Biochemist: The target is YjcF, a putative N-acetyltransferase from the Terrabacteria group, and the binder is a nanobody, numbered sequentially along its chain.

Target sequence: MKVVVAVNKKEIIDNFLVRGKVFVIGQEIDYEIEFDGLDNDCTLFTAYIDEIPVGAARLYKNKVGRVATLVKYRKQGVASELMSFIEEHAKEIGLTELILNAQLYVKDFYEHLGYIPVGDIFQEAEIDHIKMKKEL

Starting nanobody: QVQLVESGGGLVRPGGSLRLSCAASGSDYIFSVMGWYRQAPGKQRELVARINARGRAKYADSVKGRFTISRDNAKNAVYLQMNSLKPEDTAVYYCNAVDSDNGPIDYWGQGTQVTVSS

This is the structural model for those sequences.
């Protein structure tokens, strides 16, 4: 498995291809929501297995988002490798923490990676979404 | 915590204009999409207009040509210019912001009343 900062056209197109398949097609997220115009201000990360683009993520300042793995390649550590790579990249560029917003169903995944809920966000009885952070 | 605060609603005569504003607080980051929804008494909430961070807008058919959505990313704000208002535009207007890190997260304001009446 190989994770890269997407800097050439192929790597960037591969990032968008994975996100399009997972979020737009698979989760039926509106195109304008997924491709919001901020990607030019982001660092993009693309994961490959045997030259096949299988995972994607982006970093906007210190905020991680768009973490995606193709359905066929899930449960093979793609998202974990993406997050490990992003964390090392973040340290190299001088960031001291990462943040993300997660839907409830992925909370446990991020907790296993050392992210913690930001308690002030959870003042109501039921939580659909949760802000999480990790010190680097 | 993200909070959305609407302003600019009120009472206006048919054919008049209003400008709605919505400011987001509690986030240092630009939202993927911001928009306006409305709900008249006894009706479902409906999309009026939305705009992504690049400025690409989408409108309900009933407001095309009359309403213009815009946003100011530096202020984390969204605006709705409403011209040629009709009684059918009477509703509570809600600001919406979407953050889509690991799936869409919708934030909603408390609403501002717009009344179009003689």
């Amino acid at each position: 498995m190989k994770v890269v900062v997407a800097v050439n056209k192929k790597e960037i197109i591969d990032n968008f291809l994975v996100r399009g398949k997972v979020f737009v097609i698979g989760q039926e997220i509106d195109y304008e929501i997924e491709f919001d115009g901020l990607d030019n201000d982001c660092t993009l990360f693309t994961a490959y297995i045997d030259e096949i683009p299988v995972g994607a993520a982006r970093l906007y300042k210190n905020k991680v988002g768009r973490v995606a793995t193709l359905v066929k390649y899930r449960k093979q550590g793609v998202a974990s490798e993406l997050m490990s790579f992003i964390e090392e990249h973040a340290k190299e560029i001088g960031l001291t923490e990462l943040i993300l917003n997660a839907q409830l169903y992925v909370k446990d995944f991020y907790e296993h990676l050392g992210y913690i809920p930001v308690g002030d966000i959870f003042q109501e009885a039921e939580i659909d979404h949760i802000k999480m952070k990790k010190e680097l | 915590q993200v909070q959305l605060v609407e302003s600019g609603g009120g009472l206006v005569r048919p054919g008049g204009s209003l400008r709605l504003s919505c400011a987001a607080s509690g986030s240092d980051y630009i939202f993927s999409v911001m928009g306006w929804y409305r709900q008249a008494p006894g009706k479902q909430r409906e999309l009026v207009a939305r705009i992504n961070a690049r400025g690409r807008a989408k409108y309900a058919d009933s407001v095309k040509g009359r309403f213009t959505i815009s946003r100011d990313n530096a202020k984390n704000a969204v605006y709705l210019q409403m011209n040629s208002l009709k009684p059918e535009d009477t509703a509570v207007y809600y600001c919406n912001a979407v953050d889509s890190d690991n799936g869409p997260i919708d934030y909603w304001g408390q609403g501002t009343q717009v009344t179009v009446s003689s």

Where does it sit?

Structural biologist: Across target helices, strands and loops, including the acidic Asp30 and Asp36, the basic Lys63 and Arg66, and the region around Asn101. Every structure and outcome here is computed, and none is measured in the laboratory.

Biochemist: Each variant carries swaps in the nanobody and is compared with the running best. What about alanine in place of Ser32, arginine in place of Ala53 and tryptophan in place of Pro104?

Structural biologist: It comes out behind the start in the prediction. Originally, Ser32 and the backbone of Ala53 hydrogen-bond to target Asp36, and Pro104 rests on target Ile29. The variant has no reliable placement, so no single swap can be blamed.

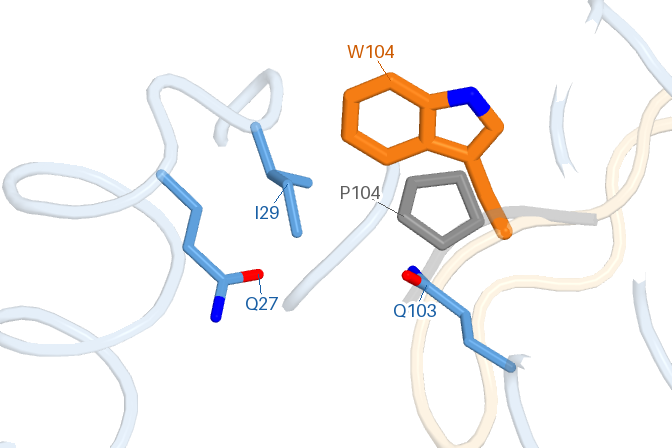
Tryptophan in place of Pro104 near target Ile29 and Gln103, with the old side chain gray, the new orange and target residues blue. Here and below, any dashes link polar atoms that lie close in one sampled model; the text follows the consensus of the predictions, so the two can differ.

Biochemist: Phenylalanine in place of Tyr29, leucine in place of Val33 and leucine in place of Asn102?

Structural biologist: Inferior by the score, again without a trustworthy pose. Tyr29 hydrogen-bonds to target Asn62, Val33 touches target Ile33, and Asn102 hydrogen-bonds to target Asn101 and Tyr110. Removing polar groups may contribute.

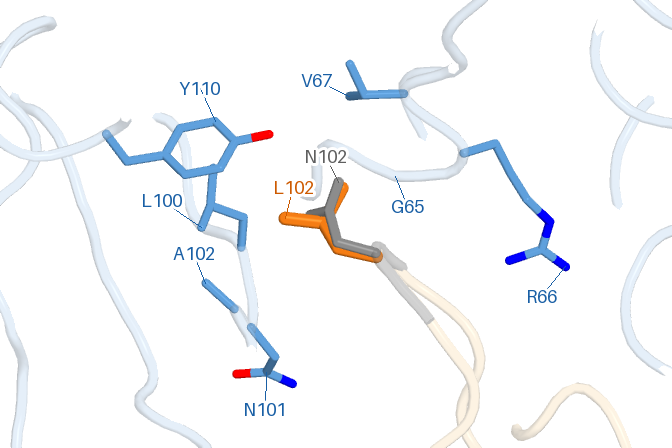
Leucine in place of Asn102, with target Asn101 and Tyr110.

Biochemist: Arginine in place of Lys58, alanine in place of Ser100 and isoleucine in place of Pro104?

Structural biologist: This comes out ahead in the prediction and becomes the running best. Unlike the lysine, the binder's Arg58 forms a salt bridge with target Glu32. Ala100 gives up serine's side-chain hydrogen bonds but keeps a backbone bond to target Arg66. Ile104 still covers target Ile29, and its backbone, now able to donate a hydrogen bond, engages target Gln103. Binder Asp101 also pairs with the target's Arg58. The swaps share the credit.

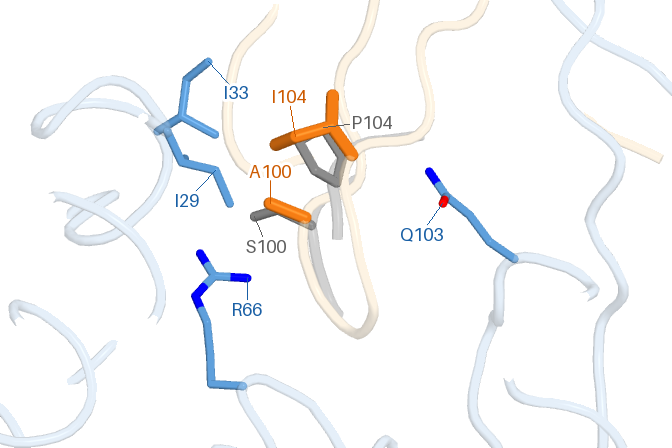
Isoleucine in place of Pro104 and alanine in place of Ser100, with target Ile29, Arg66 and Gln103.

Biochemist: Glycine in place of Ser32, phenylalanine in place of Asn102 and serine in place of Tyr107?

Structural biologist: The prediction puts it behind. Position 32 loses hydrogen bonds to target Asp36 and Arg66, Phe102 only grazes the surface where asparagine was bonded, and Ser107 leaves target Phe122.

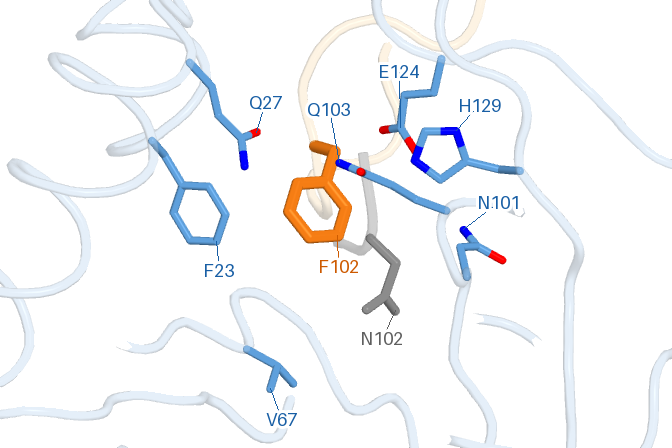
Phenylalanine in place of Asn102 near target Asn101 and His129, with the old binder overlaid on the new pose.

Biochemist: Proline in place of Ile30 and arginine in place of Asn102?

Structural biologist: By the score, it is inferior. Pro30 keeps isoleucine's contacts with target Leu38 and Tyr60. Arg102, however, loses asparagine's hydrogen bonds, and neighboring Asp101 loses bonds to target Arg58 and Arg66, suggesting a disturbed CDR3 loop.

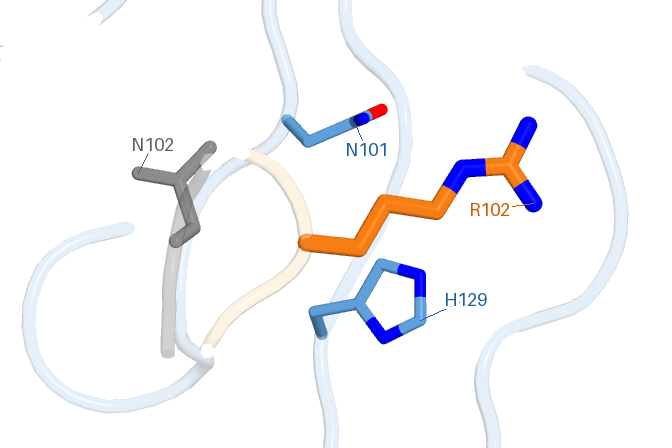
Arginine in place of Asn102 near target Asn101 and His129, with the old binder overlaid on the new pose.

Biochemist: Phenylalanine in place of Tyr107, alone?

Structural biologist: It comes out far ahead in the prediction and is carried forward. The ring sheds its hydroxyl and lies against target His129 instead of Phe122. That small change hardly explains so large a gain.

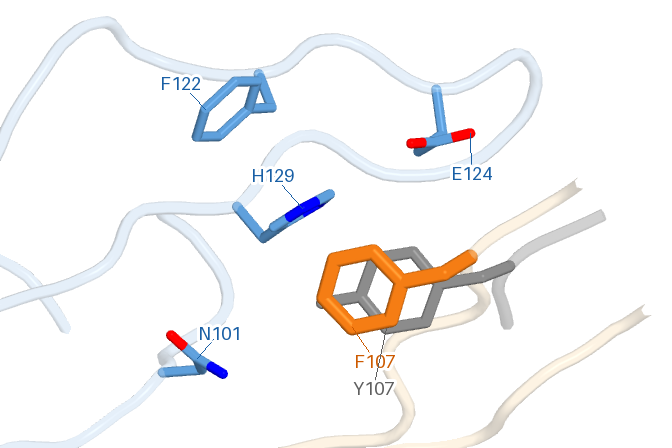
Phenylalanine in place of Tyr107, with target Phe122 and His129.

Biochemist: Proline in place of Ile30, proline in place of Asn102 and leucine in place of Ile104?

Structural biologist: Far inferior by the score. Pro30 trades target Leu38 for Tyr60. Pro102 makes close contacts but none of asparagine's hydrogen bonds, and Leu104 adds target Ile33 while losing the bond to Gln103. Binder Asp101 also parts from target Lys63. Packing apparently cannot replace this polar network.

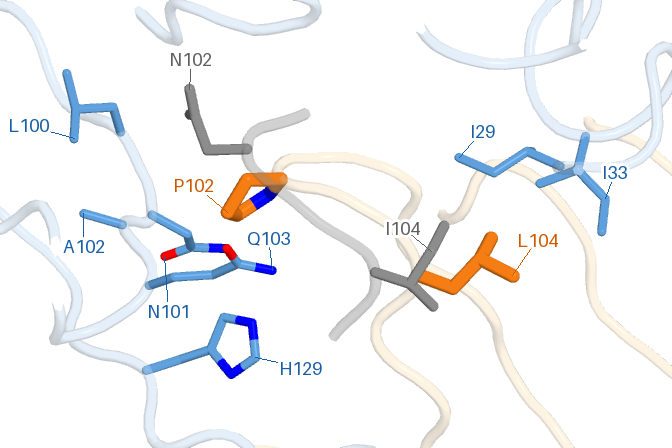
Proline in place of Asn102 and leucine in place of Ile104, with target Ile29, Asn101 and Gln103.

Biochemist: Phenylalanine in place of Asp101?

Structural biologist: It comes out far behind in the prediction, with no dependable pose. The aspartate forms salt bridges with target Arg58, Lys63 and Arg66. A bulky, uncharged ring presumably leaves that positive cluster without its central partner.

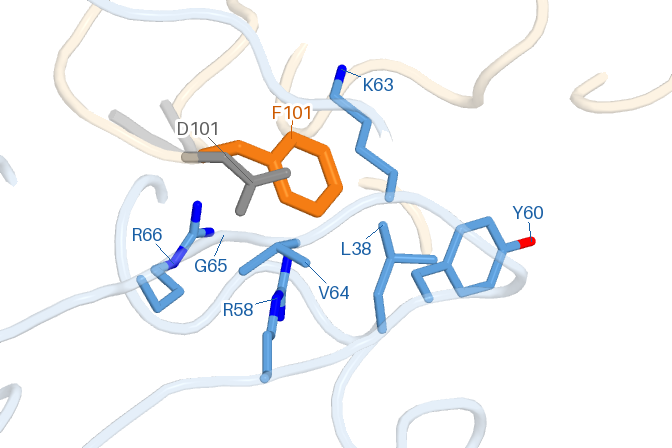
Phenylalanine in place of Asp101, with target Arg58, Lys63 and Arg66.

Biochemist: Tryptophan in place of Tyr29, proline in place of Arg50 and threonine in place of Ile105?

Structural biologist: The score rates it far inferior. Of tyrosine's broad target patch, Trp29 keeps only Lys63. Pro50 abandons the salt bridge to target Asp30, and Thr105 retains target His129 but loses Asn101 and Ala102. Binder Arg58 also releases target Glu32, so all three CDR loops lose contacts.

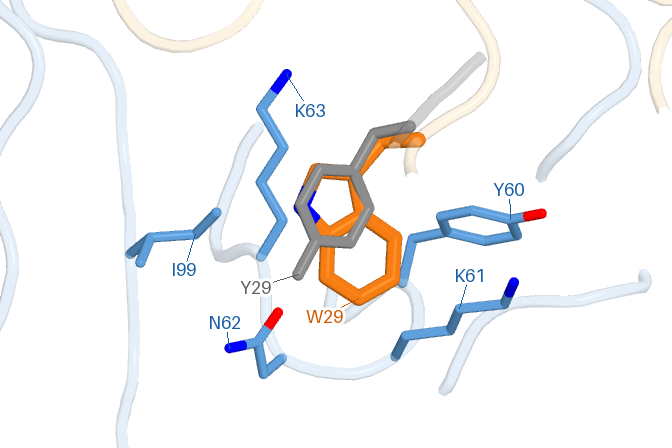
Tryptophan in place of Tyr29, with target Tyr60, Asn62 and Lys63.

Biochemist: Tyrosine in place of Ser32, alanine in place of Asp99 and serine in place of Asp101?

Structural biologist: Far behind in the prediction. The pose shifts, and Tyr32 loses serine's hold on target Asp36 and Arg66. Both aspartates' salt bridges to the basic cluster vanish, and a new one between binder Asp28 and target Lys63 seemingly cannot compensate.

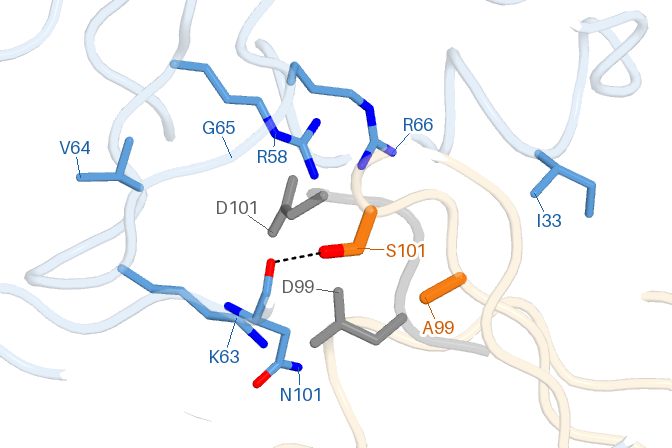
Serine in place of Asp101 and alanine in place of Asp99, with target Arg58, Lys63 and Arg66.

Biochemist: Serine in place of Asn102?

Structural biologist: This is far inferior by the score. In the running best, asparagine hydrogen-bonds to target Val64, Asn101, Gln103 and Tyr110. Serine keeps only the bond to target Asn101's backbone. Polarity alone seems insufficient; the amide's reach and ability to both donate and accept probably matter.

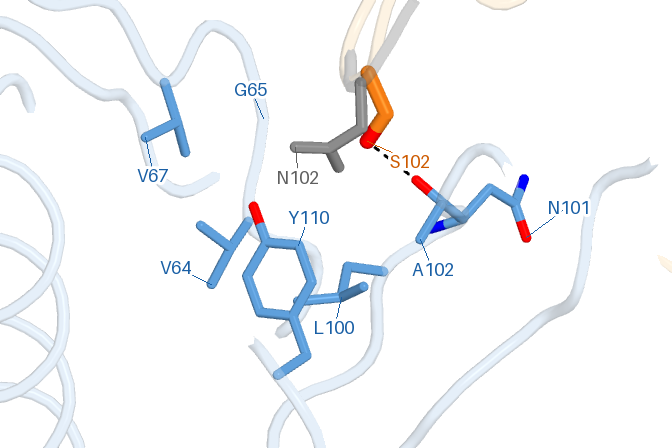
Serine in place of Asn102, with target Val64, Asn101 and Tyr110.

Biochemist: Asparagine in place of Asp28, histidine in place of Tyr29 and phenylalanine in place of Arg56?

Structural biologist: It comes out about level in the prediction, so the running best stands. Position 28 still just brushes target Lys61, His29 keeps only target Lys63, and Phe56 settles against target Glu32. Tyrosine's wider contacts may be dispensable, unless Phe56 offsets their loss.

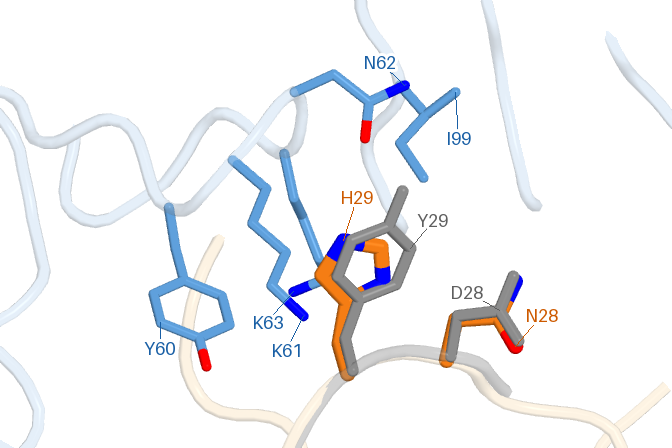
Histidine in place of Tyr29 and asparagine in place of Asp28, with target Tyr60, Lys61 and Lys63.

Biochemist: Glycine in place of Arg54 and serine in place of Arg56?

Structural biologist: Superior by the score, and both swaps are kept. Gly54 preserves the backbone hydrogen bond to target Asp36, which needs no side chain, while position 56 goes from glancing contact to nothing steady. Binder Tyr29 switches its hydrogen bond from target Asn62 to Asn101. The contacts don't clearly account for the gain.

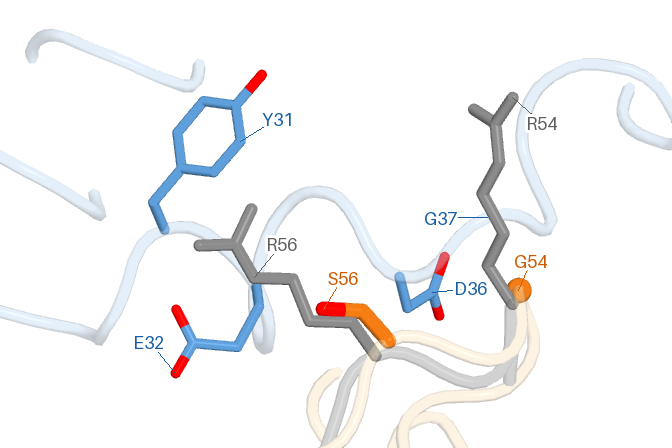
Glycine in place of Arg54 and serine in place of Arg56, with target Glu32 and Asp36.

Biochemist: Tyrosine in place of Phe107?

Structural biologist: The two are about equal by the score, and phenylalanine stays. Here phenylalanine rests on target Phe122, whereas tyrosine hydrogen-bonds to target His129. Either ring serves in this setting, so phenylalanine's earlier advantage looks context-dependent or uncertain.

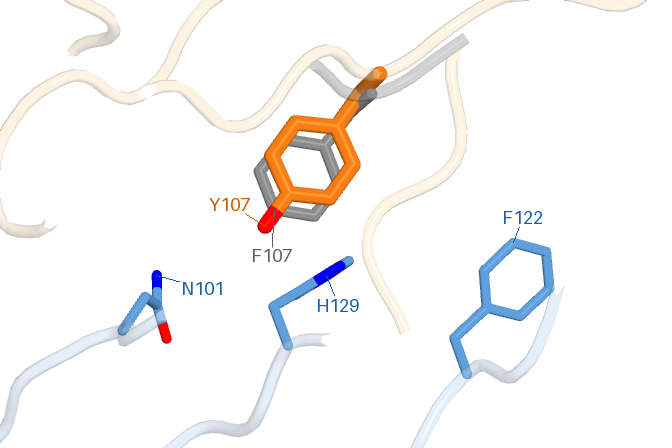
Tyrosine in place of Phe107, with target Phe122 and His129.

Biochemist: Valine in place of Asp101?

Structural biologist: The variant comes out far behind in the prediction. Valine merely touches target Asn101, losing the salt bridges and the backbone bond to target Arg66, although binder Asp99 picks up that arginine. Since a small hydrophobic residue suffers as a large one does, the missing charge is the likely cause.

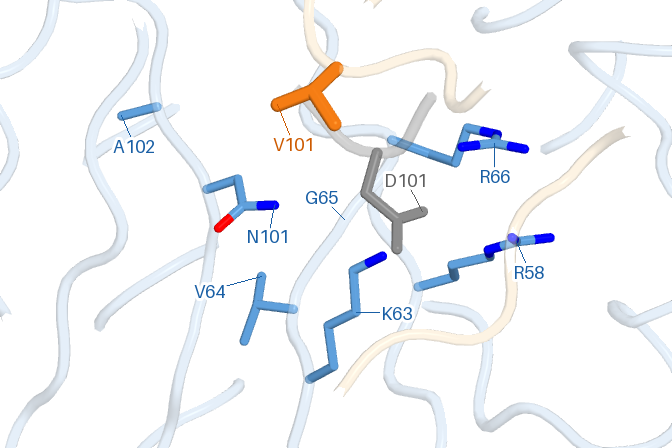
Valine in place of Asp101, with target Arg58, Lys63, Arg66 and Asn101.

Biochemist: Glycine in place of Asn102 and arginine in place of Ile105?

Structural biologist: Far inferior by the score. Gly102 bonds through its backbone to target Gln103 and His129 but leaves Asn101 and Tyr110. Arg105 moves from target Asn101 and His129 to Phe122 and Glu124. Binder Asp101 loses its bridge to target Arg58, again suggesting a rearranged loop.

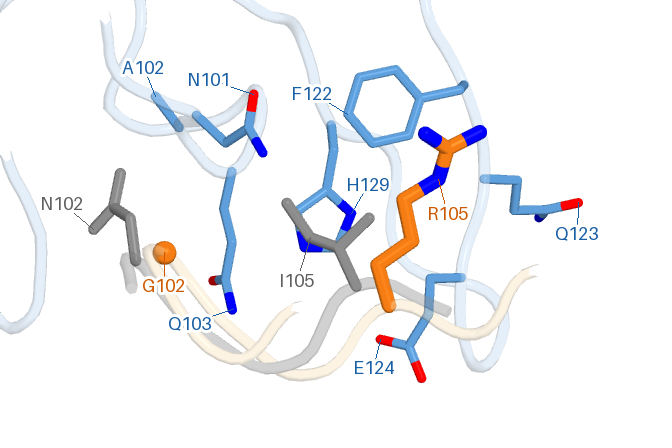
Glycine in place of Asn102 and arginine in place of Ile105, with target Gln103, Phe122, Glu124 and His129.

Biochemist: Asparagine in place of Ser32, histidine in place of Arg50 and asparagine in place of Asp106?

Structural biologist: It comes out behind in the prediction. Asn32 keeps target Asp36 but loses Arg66, and position 106 has little contact either way. His50, shorter and mostly neutral, forfeits salt bridges to target Asp30 and Glu32, plausibly the main cost.

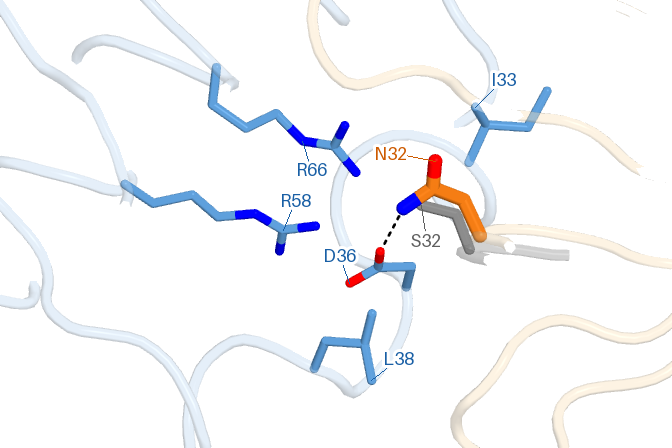
Asparagine in place of Ser32, with target Asp36 and Arg66.

Biochemist: Which design is best overall?

Structural biologist: The one carrying Gly54, Ser56, Arg58, Ala100, Ile104 and Phe107. It is far superior to the start by the score, with a confidently modelled interface.

Final nanobody: QVQLVESGGGLVRPGGSLRLSCAASGSDYIFSVMGWYRQAPGKQRELVARINAGGSARYADSVKGRFTISRDNAKNAVYLQMNSLKPEDTAVYYCNAVDADNGIIDFWGQGTQVTVSS

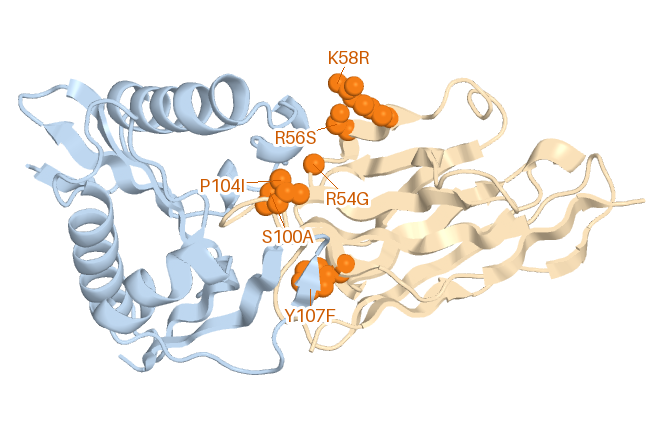
The final complex, with the target pale blue, the binder pale orange and side chains that differ from the start as orange spheres.

Biochemist: So what does this target want?

Structural biologist: The predictions favor matching its charged patches. Single swaps give the firmest evidence: binder Asp101 facing target Arg58, Lys63 and Arg66, and binder Asn102 hydrogen-bonding to target Asn101's backbone beside Tyr110. Combined swaps suggest keeping the binder's Asp99 by target Lys63, its Arg50 and Arg58 by target Asp30 and Glu32, and its small, polar Ser32 by target Asp36. Around these, the favored design sets Ile104 on target Ile29, Ile105 on target His129 and an aromatic residue at 107 near target Phe122, while binder positions 54 and 56 can be small. The predictions disfavor hydrophobic residues at binder position 101, every replacement tried for Asn102, and variants that strip the positive charge from position 50.